User: The target is a bacterial gamma carbonic anhydrase family protein.

Target sequence: MPGGWFKASNAIVVDHVTVGEGSSVWFGAVIRGDIAPITIGKYTNIQDLACVHIDPDAPNRIGNYVSVAHHALCHGDEIGDFCLIGMHAVLMGGSRIGEGCIIGAGAIVTENKVIPPRSLVLGIPGKVVRQVTEQEVEHAKWRAMTYFENAKRWYTRNSGVPDKPLGKGPGM

Starting nanobody sequence: QLQLVESGGGLVQAGGSLRLSCTASGSTYHAGWFRQGPGKEREFVAYIGRDGDFTYYADSVKGRFTISRDNAKNTLYLQMNSLKSEDTAVYYCAAQRGFRSEPLVWGKGTRVTVSS

Backbone model:
Amino acid sequence: MPGGWFKASNAIVVDHVTVGEGSSVWFGAVIRGDIAPITIGKYTNIQDLACVHIDPDAPNRIGNYVSVAHHALCHGDEIGDFCLIGMHAVLMGGSRIGEGCIIGAGAIVTENKVIPPRSLVLGIPGKVVRQVTEQEVEHAKWRAMTYFENAKRWYTRNSGVPDKPLGKGPGM
Amino acid sequence: QLQLVESGGGLVQAGGSLRLSCTASGSTYHAGWFRQGPGKEREFVAYIGRDGDFTYYADSVKGRFTISRDNAKNTLYLQMNSLKSEDTAVYYCAAQRGFRSEPLVWGKGTRVTVSS
């Protein structure tokens, strides 16, 4: 349907979850809004095996044009627009990620941490190591746009004609 | 291997218009325009999806620039209206051949100079 979002058949999206236009939820991902609401914005991709959950009374809001890379765990309160959450990264309960951030692969943002906009976070525990450049933000936007177009092709393929699998987004 | 060639750049008065073209050596999937002004980093201008029905523009050009494509001719266009001196830059076409995770392919660029 126009204005809809895309879900892989083996992804699990249950209970109070809102997903915005052009967003995609990929193979084996789990988004479980059973304890508090989860809101996912527009043109956001939740990649293979990623998990989005929440703490009691703590809604989780993921913004627009966000890429949640393979196997990431988003268990915090907020992710701003244009963020890239790297492969296997962990966002612990209460965490808030400002817009335009890059959370490096395997980084762990600890409980209740507030990450300022345009931050590059690396390591365990995750630390801001520098500011994200304008060029890096533009690449994150491009990635999110390509995921929307790839999801659209996957949807078309599933309407009756076998084709190549939809592409995976680049990891961090 | 995919090759991109831009054309249509030149000198134009402020308030004027130009149309850039980018001819690809084969079909493209994701495509767009970037630009690099004097002393600046390369910045995103516009994106267009394969079917042409989804577009996205940088705020600085929204309402003034229009991206389009003609897939039968493997050609991408950028119509630039109401040009300003800050639009002076080398404009680069960028594209990806398929929907897989392939590197962006870049053209060599075409220079646009907007004089007051």

Advisor: All structures and binding effects discussed here are computed, not measured.

User: Relative to the starting nanobody, is the Tyr56Trp variant predicted to bind more tightly or more loosely?

Advisor: Far more loosely. The binder's Tyr56 rests against the target's Tyr65 and Met145, whereas the tryptophan variant has no reliably modelled binding position. The larger ring may not fit there. The starting design remains the incumbent, the best so far.

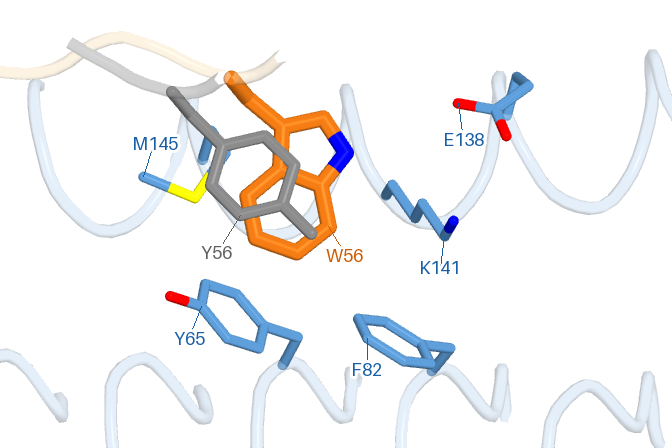
Tyr56Trp, with the old side chain in gray, the new one in orange, and target residues including Tyr65 and Met145 in blue. In every panel, a dashed line is a polar contact in that particular model; the text follows the consensus of the predictions, so the two can differ.

User: True or false: Ala31Ile would boost the binder's predicted affinity.

Advisor: False; it stays about level, so the mutation is not kept. Alanine and isoleucine both just graze the target's Trp142. The binder's Glu43 also comes near the like-charged target Glu134, with no evident net cost.

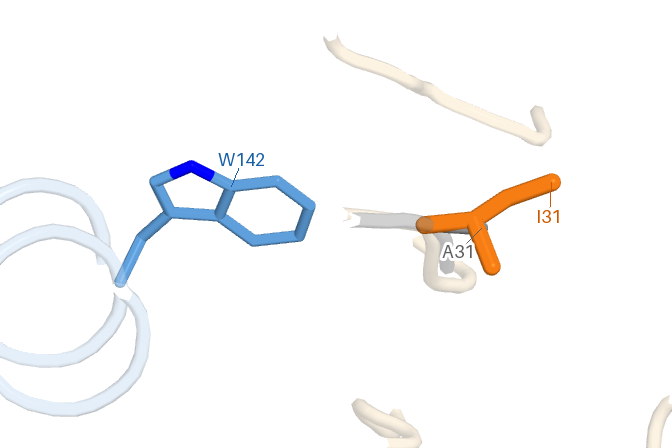
Ala31Ile beside the target's Trp142.

User: Which better describes the Phe54Val variant in the predictions: a stronger binder than the incumbent, or a weaker one?

Advisor: A much weaker one. The binder's Phe54 nestles among the target's Tyr43, Met145 and Phe148, and with valine the complex becomes uncertain. A short, branched side chain probably cannot span this hydrophobic patch.

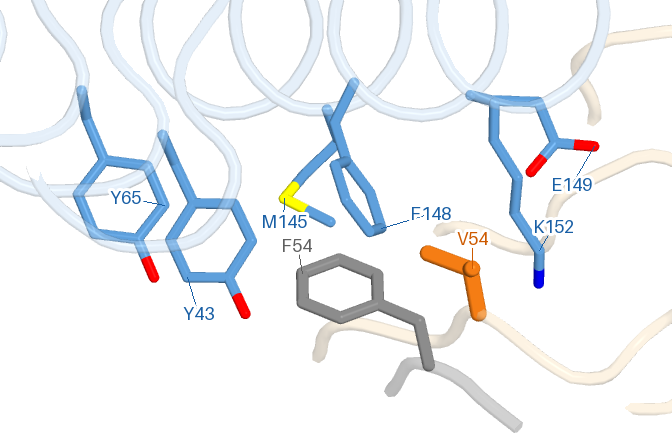
Phe54Val with target residues including Tyr43, Met145 and Phe148.

User: Following Phe99Asn, how does modelled binding compare with the incumbent's?

Advisor: It is comparable, and the incumbent stays. The binder's Phe99 lies against the target's Asn150 and Arg153, with a backbone hydrogen bond to Asn150. Asparagine only brushes Arg153, so the contacts do not explain why the change costs so little.

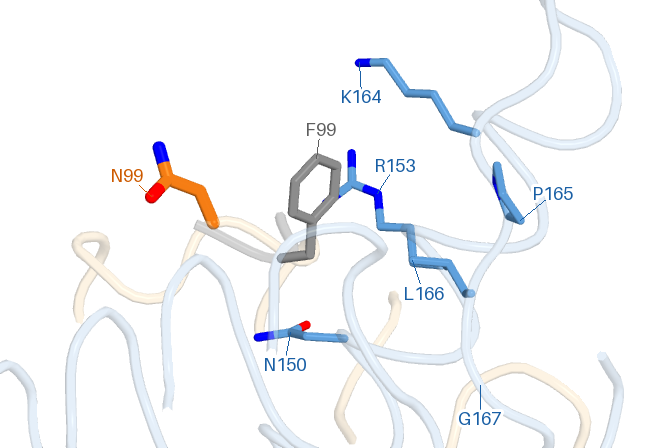
Phe99Asn with target residues including Asn150 and Arg153.

User: Ala31Leu would impair predicted recognition of the target. True?

Advisor: Not true; it holds steady, and alanine stays. Leucine, like alanine, makes only glancing contact with the target's Trp142. Elsewhere, the binder's Gln96 settles against Trp142, while its Phe99 loses the backbone hydrogen bond to target Asn150.

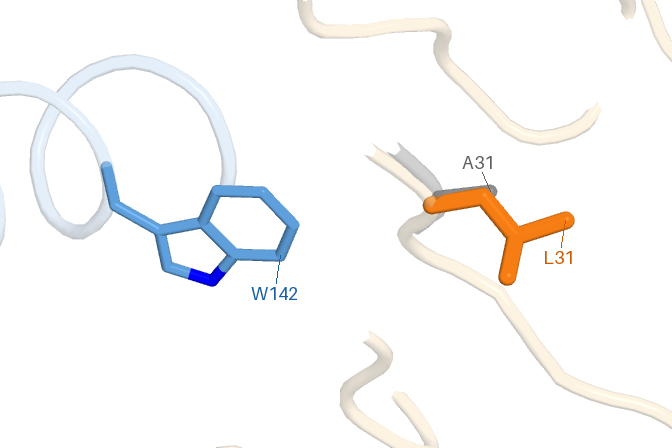
Ala31Leu beside the target's Trp142.

User: Is the Ala31Glu variant expected to be a tighter or a looser binder than the incumbent?

Advisor: Looser. Alanine sits at the edge of the target's Trp142, and the glutamate variant cannot be placed with confidence. Since isoleucine and leucine are tolerated, charge is a likelier problem than size.

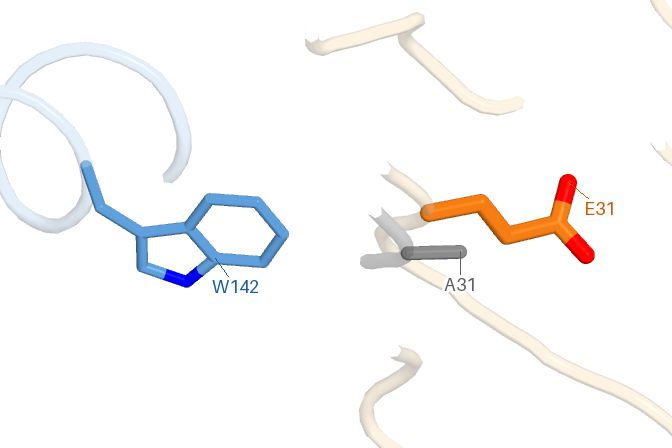
Ala31Glu beside the target's Trp142.

User: True or false: Tyr56Lys would raise the computed affinity.

Advisor: False; it drops sharply. The binder's tyrosine contacts the target's Tyr65 and Met145, but lysine yields no dependable complex. A flexible, charged chain is probably a poor substitute for a flat ring against these largely nonpolar neighbours.

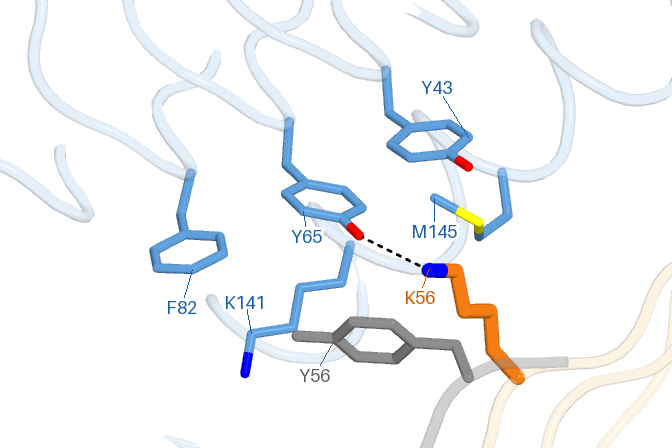
Tyr56Lys with target residues including Tyr65, Lys141 and Met145.

User: Does Tyr56Leu make for a stronger or a weaker predicted binder?

Advisor: A far weaker one. No trustworthy arrangement emerges to replace the tyrosine's contacts with target Tyr65 and Met145. With tryptophan, lysine and leucine all faring badly, the site seems to need tyrosine's particular shape, beyond mere hydrophobicity.

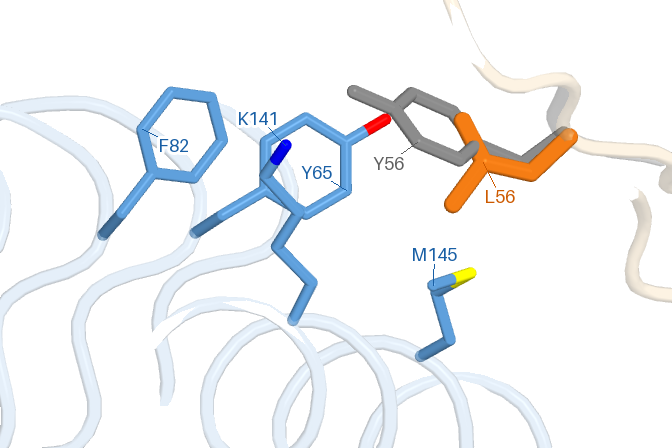
Tyr56Leu laid onto the earlier design's pose, with the target's Tyr65, Phe82, Lys141 and Met145.

User: After Phe54Met, how is the binder expected to compare with the incumbent?

Advisor: It is predicted to bind much worse, and its placement is uncertain. Methionine is hydrophobic and longer than valine, but it lacks the broad, rigid face that phenylalanine presents to the target's Tyr43, Met145 and Phe148. That suggests the ring itself matters.

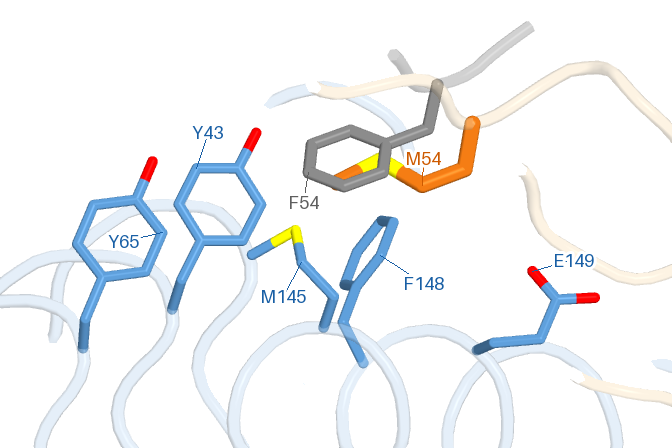
Phe54Met with target residues including Tyr43, Met145 and Phe148.

User: Phe99Trp would impair modelled recognition. Is that true?

Advisor: Not true; it improves, and this variant becomes the incumbent. The binder's Trp99 keeps the backbone hydrogen bond to target Asn150 and still lies against Asn150 and Arg153, while the binder's Tyr29 loses contact with Arg153. The broader ring may cover the same partners more effectively, though the contacts alone do not establish why.

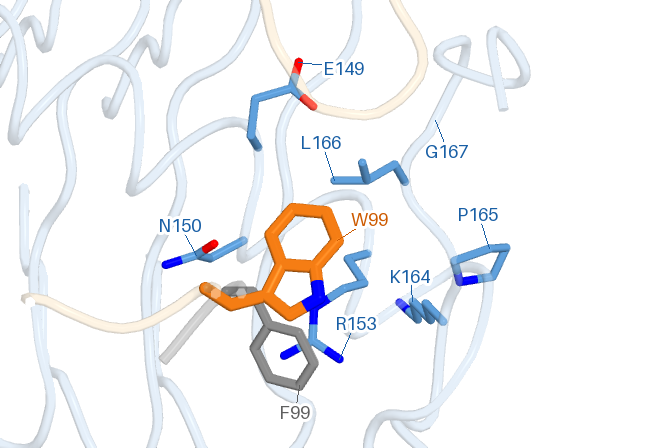
Phe99Trp with target residues including Glu149, Asn150 and Arg153.

User: Relative to this incumbent, is the His30Pro variant predicted to be tighter or looser?

Advisor: Much tighter, so Pro30 is carried forward with Trp99. The binder's His30 touches the target's Trp142, Thr146 and Glu149 and hydrogen bonds to Asn150; proline retains only the Glu149 contact. However, the binder's Phe44 gains a backbone hydrogen bond to target Glu138, and its Tyr47 gains hydrogen bonds to the backbone and side chain of target Thr146. The compact, rigid proline may let the nanobody seat itself better along the target's helix, trading local contacts for bonds elsewhere.

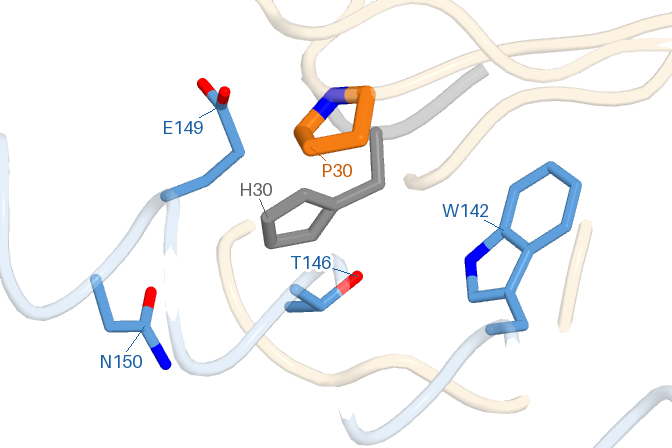
His30Pro with the target's Trp142, Thr146, Glu149 and Asn150.

User: True or false: Gly49Arg would increase predicted affinity.

Advisor: False; it falls steeply. The binder's Gly49 just reaches the target's Glu149, and arginine leaves the binding geometry unresolved. Although an opposite charge is nearby, there is probably no room for so long a side chain.

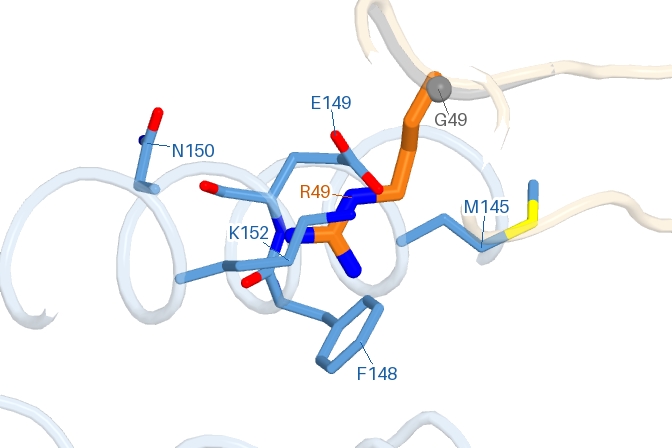
Gly49Arg laid onto the earlier design's pose, with target residues including Met145, Phe148 and Glu149.

User: Is the Phe54Lys variant modelled as a stronger binder than the incumbent, or a weaker one?

Advisor: A much weaker one, with no convincing fit to the target. Lysine removes the ring that meets target Tyr43, Met145 and Phe148 and would bring a charge to that nonpolar patch. As with valine and methionine, the lost aromatic surface is a likely cause.

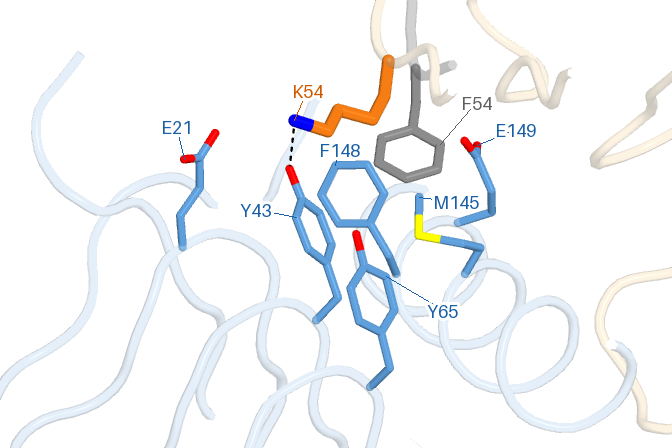
Phe54Lys with target residues including Tyr43, Met145 and Phe148.

User: Following Gly32Ala, how does computed binding compare?

Advisor: It is far worse. The binder's Gly32 skims the target's Trp142, and adding a single methyl group leaves no reliable complex. Space may be tight, or the backbone may need a conformation that favors glycine; the slight contact does not settle it.

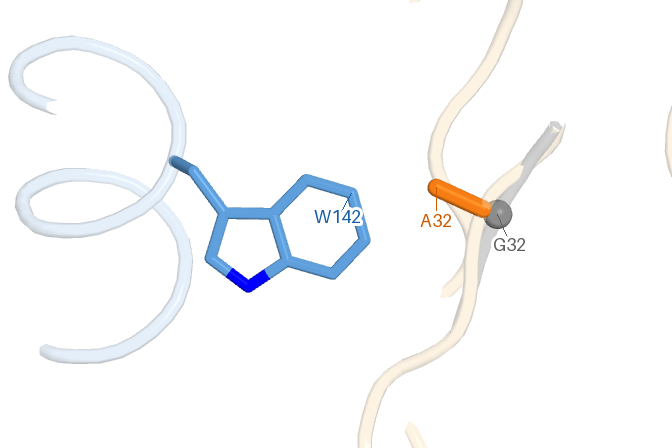
Gly32Ala laid onto the earlier design's pose, beside the target's Trp142.

User: Arg50Ser would impair predicted recognition. True?

Advisor: Not true; it improves, and Ser50 joins Pro30 and Trp99 in the incumbent. Arginine and serine both make a backbone hydrogen bond to the target's Glu149, so the contact changes in this step lie elsewhere. The binder's Asp51 takes over from its Asp53 both a salt bridge to target Lys152 and a close approach to the like-charged Glu149. The binder's Trp99 also loses a contact with Glu149. A smaller residue may let the loop settle more comfortably, but these exchanges do not clearly explain the gain.

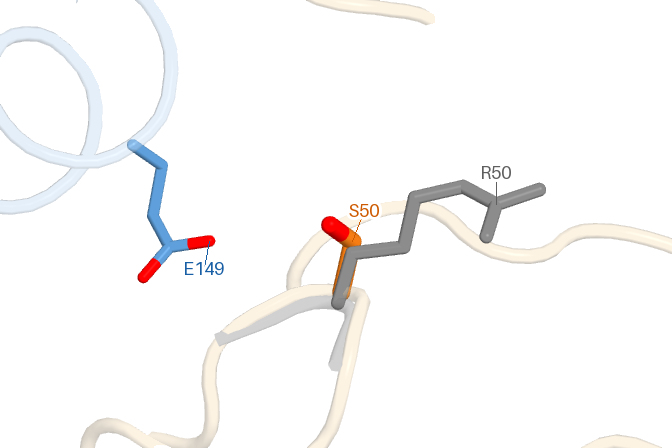
Arg50Ser beside the target's Glu149.

User: Against that incumbent, is the Gln96Val variant expected to bind more tightly or more loosely?

Advisor: Far more loosely. The binder's Gln96 leans on the target's Trp142 and hydrogen bonds to both Trp142 and Thr146. Valine is shorter and has no polar group to make such bonds, which may be why the variant finds no well-defined position.

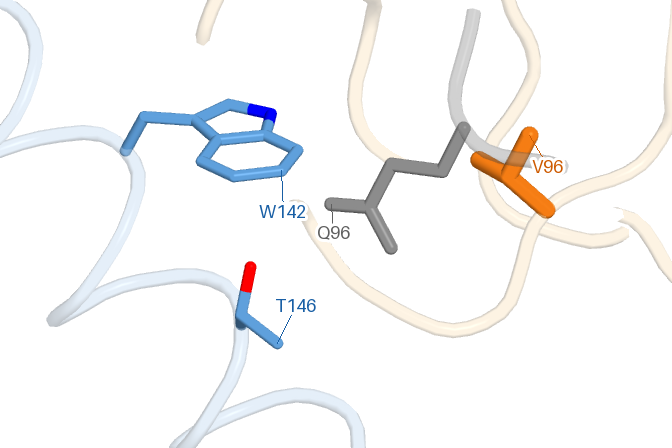
Gln96Val with the target's Trp142 and Thr146.

User: True or false: Ser101Arg would boost modelled affinity.

Advisor: False; it goes down. The binder's Ser101 sits against the target's Thr146, whereas arginine puts a positive charge near target Arg143. The binder's Glu102 also loses its hydrogen bond and packing with target His139. Repulsion and these losses plausibly outweigh the contact that the binder's Trp99 regains with target Glu149.

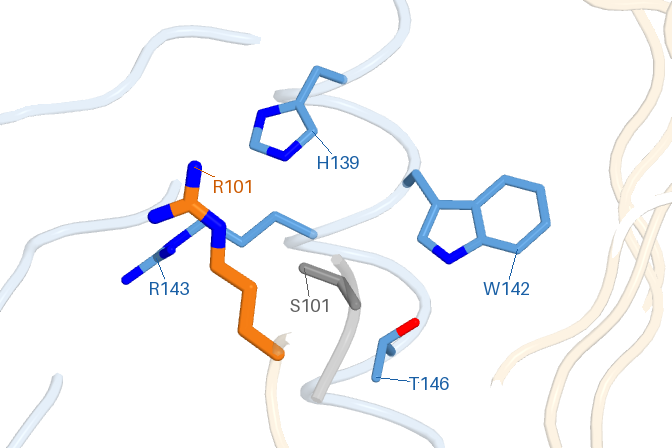
Ser101Arg with the target's His139, Trp142, Arg143 and Thr146.

User: Which describes the Gln96Met variant: a stronger predicted binder, or a weaker one?

Advisor: A far weaker one, whose bound arrangement is uncertain. Methionine has roughly glutamine's reach but lacks its amide. Taken with the valine result, this points to the hydrogen bonds with target Trp142 and Thr146 as the important feature.

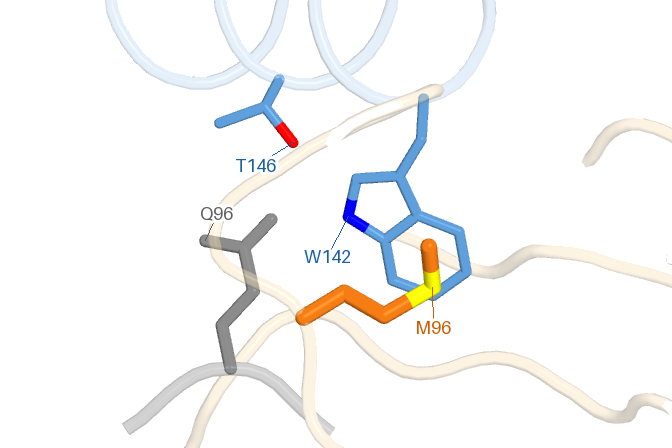
Gln96Met laid onto the earlier design's pose, with the target's Trp142 and Thr146.

User: Which design comes out best across these steps?

Advisor: The one carrying His30Pro, Arg50Ser and Phe99Trp. It is predicted to bind far better than the start, and its interface is modelled with confidence.

Final sequence: QLQLVESGGGLVQAGGSLRLSCTASGSTYPAGWFRQGPGKEREFVAYIGSDGDFTYYADSVKGRFTISRDNAKNTLYLQMNSLKSEDTAVYYCAAQRGWRSEPLVWGKGTRVTVSS

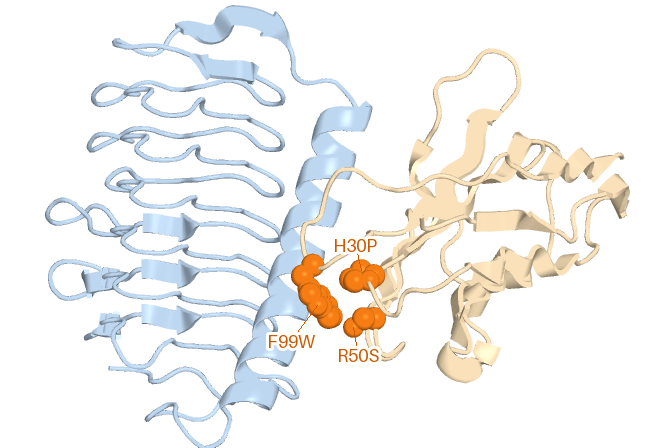
The whole final complex, with the target in pale blue, the binder in pale orange and the side chains that differ from the start as orange spheres.

User: What does this target want from a binder?

Advisor: The predictions favor aromatic side chains over a mostly helical surface around the target's Trp142 and Met145. The binder's Phe54 meets target Tyr43, Met145 and Phe148, its Tyr56 meets target Tyr65 and Met145, and neither tolerates any replacement tried. The binder's Phe34, Phe44, Tyr47 and Leu104 surround target Trp142, though no mutation tests them.

Polar contacts complete the modelled interface. The binder's Gln96 hydrogen bonds to target Trp142 and Thr146, and its Tyr47 also bonds to Thr146. Its Asp51 and Glu102 form salt bridges with target Lys152 and Arg143, respectively.

On the binder, the predictions also favor proline at 30, serine at 50 and tryptophan at 99, while larger hydrophobic residues at 31 add nothing evident. They argue against enlarging Gly32 or Gly49, placing glutamate at 31, making position 96 nonpolar, or putting arginine at 101 beside the target's Arg143.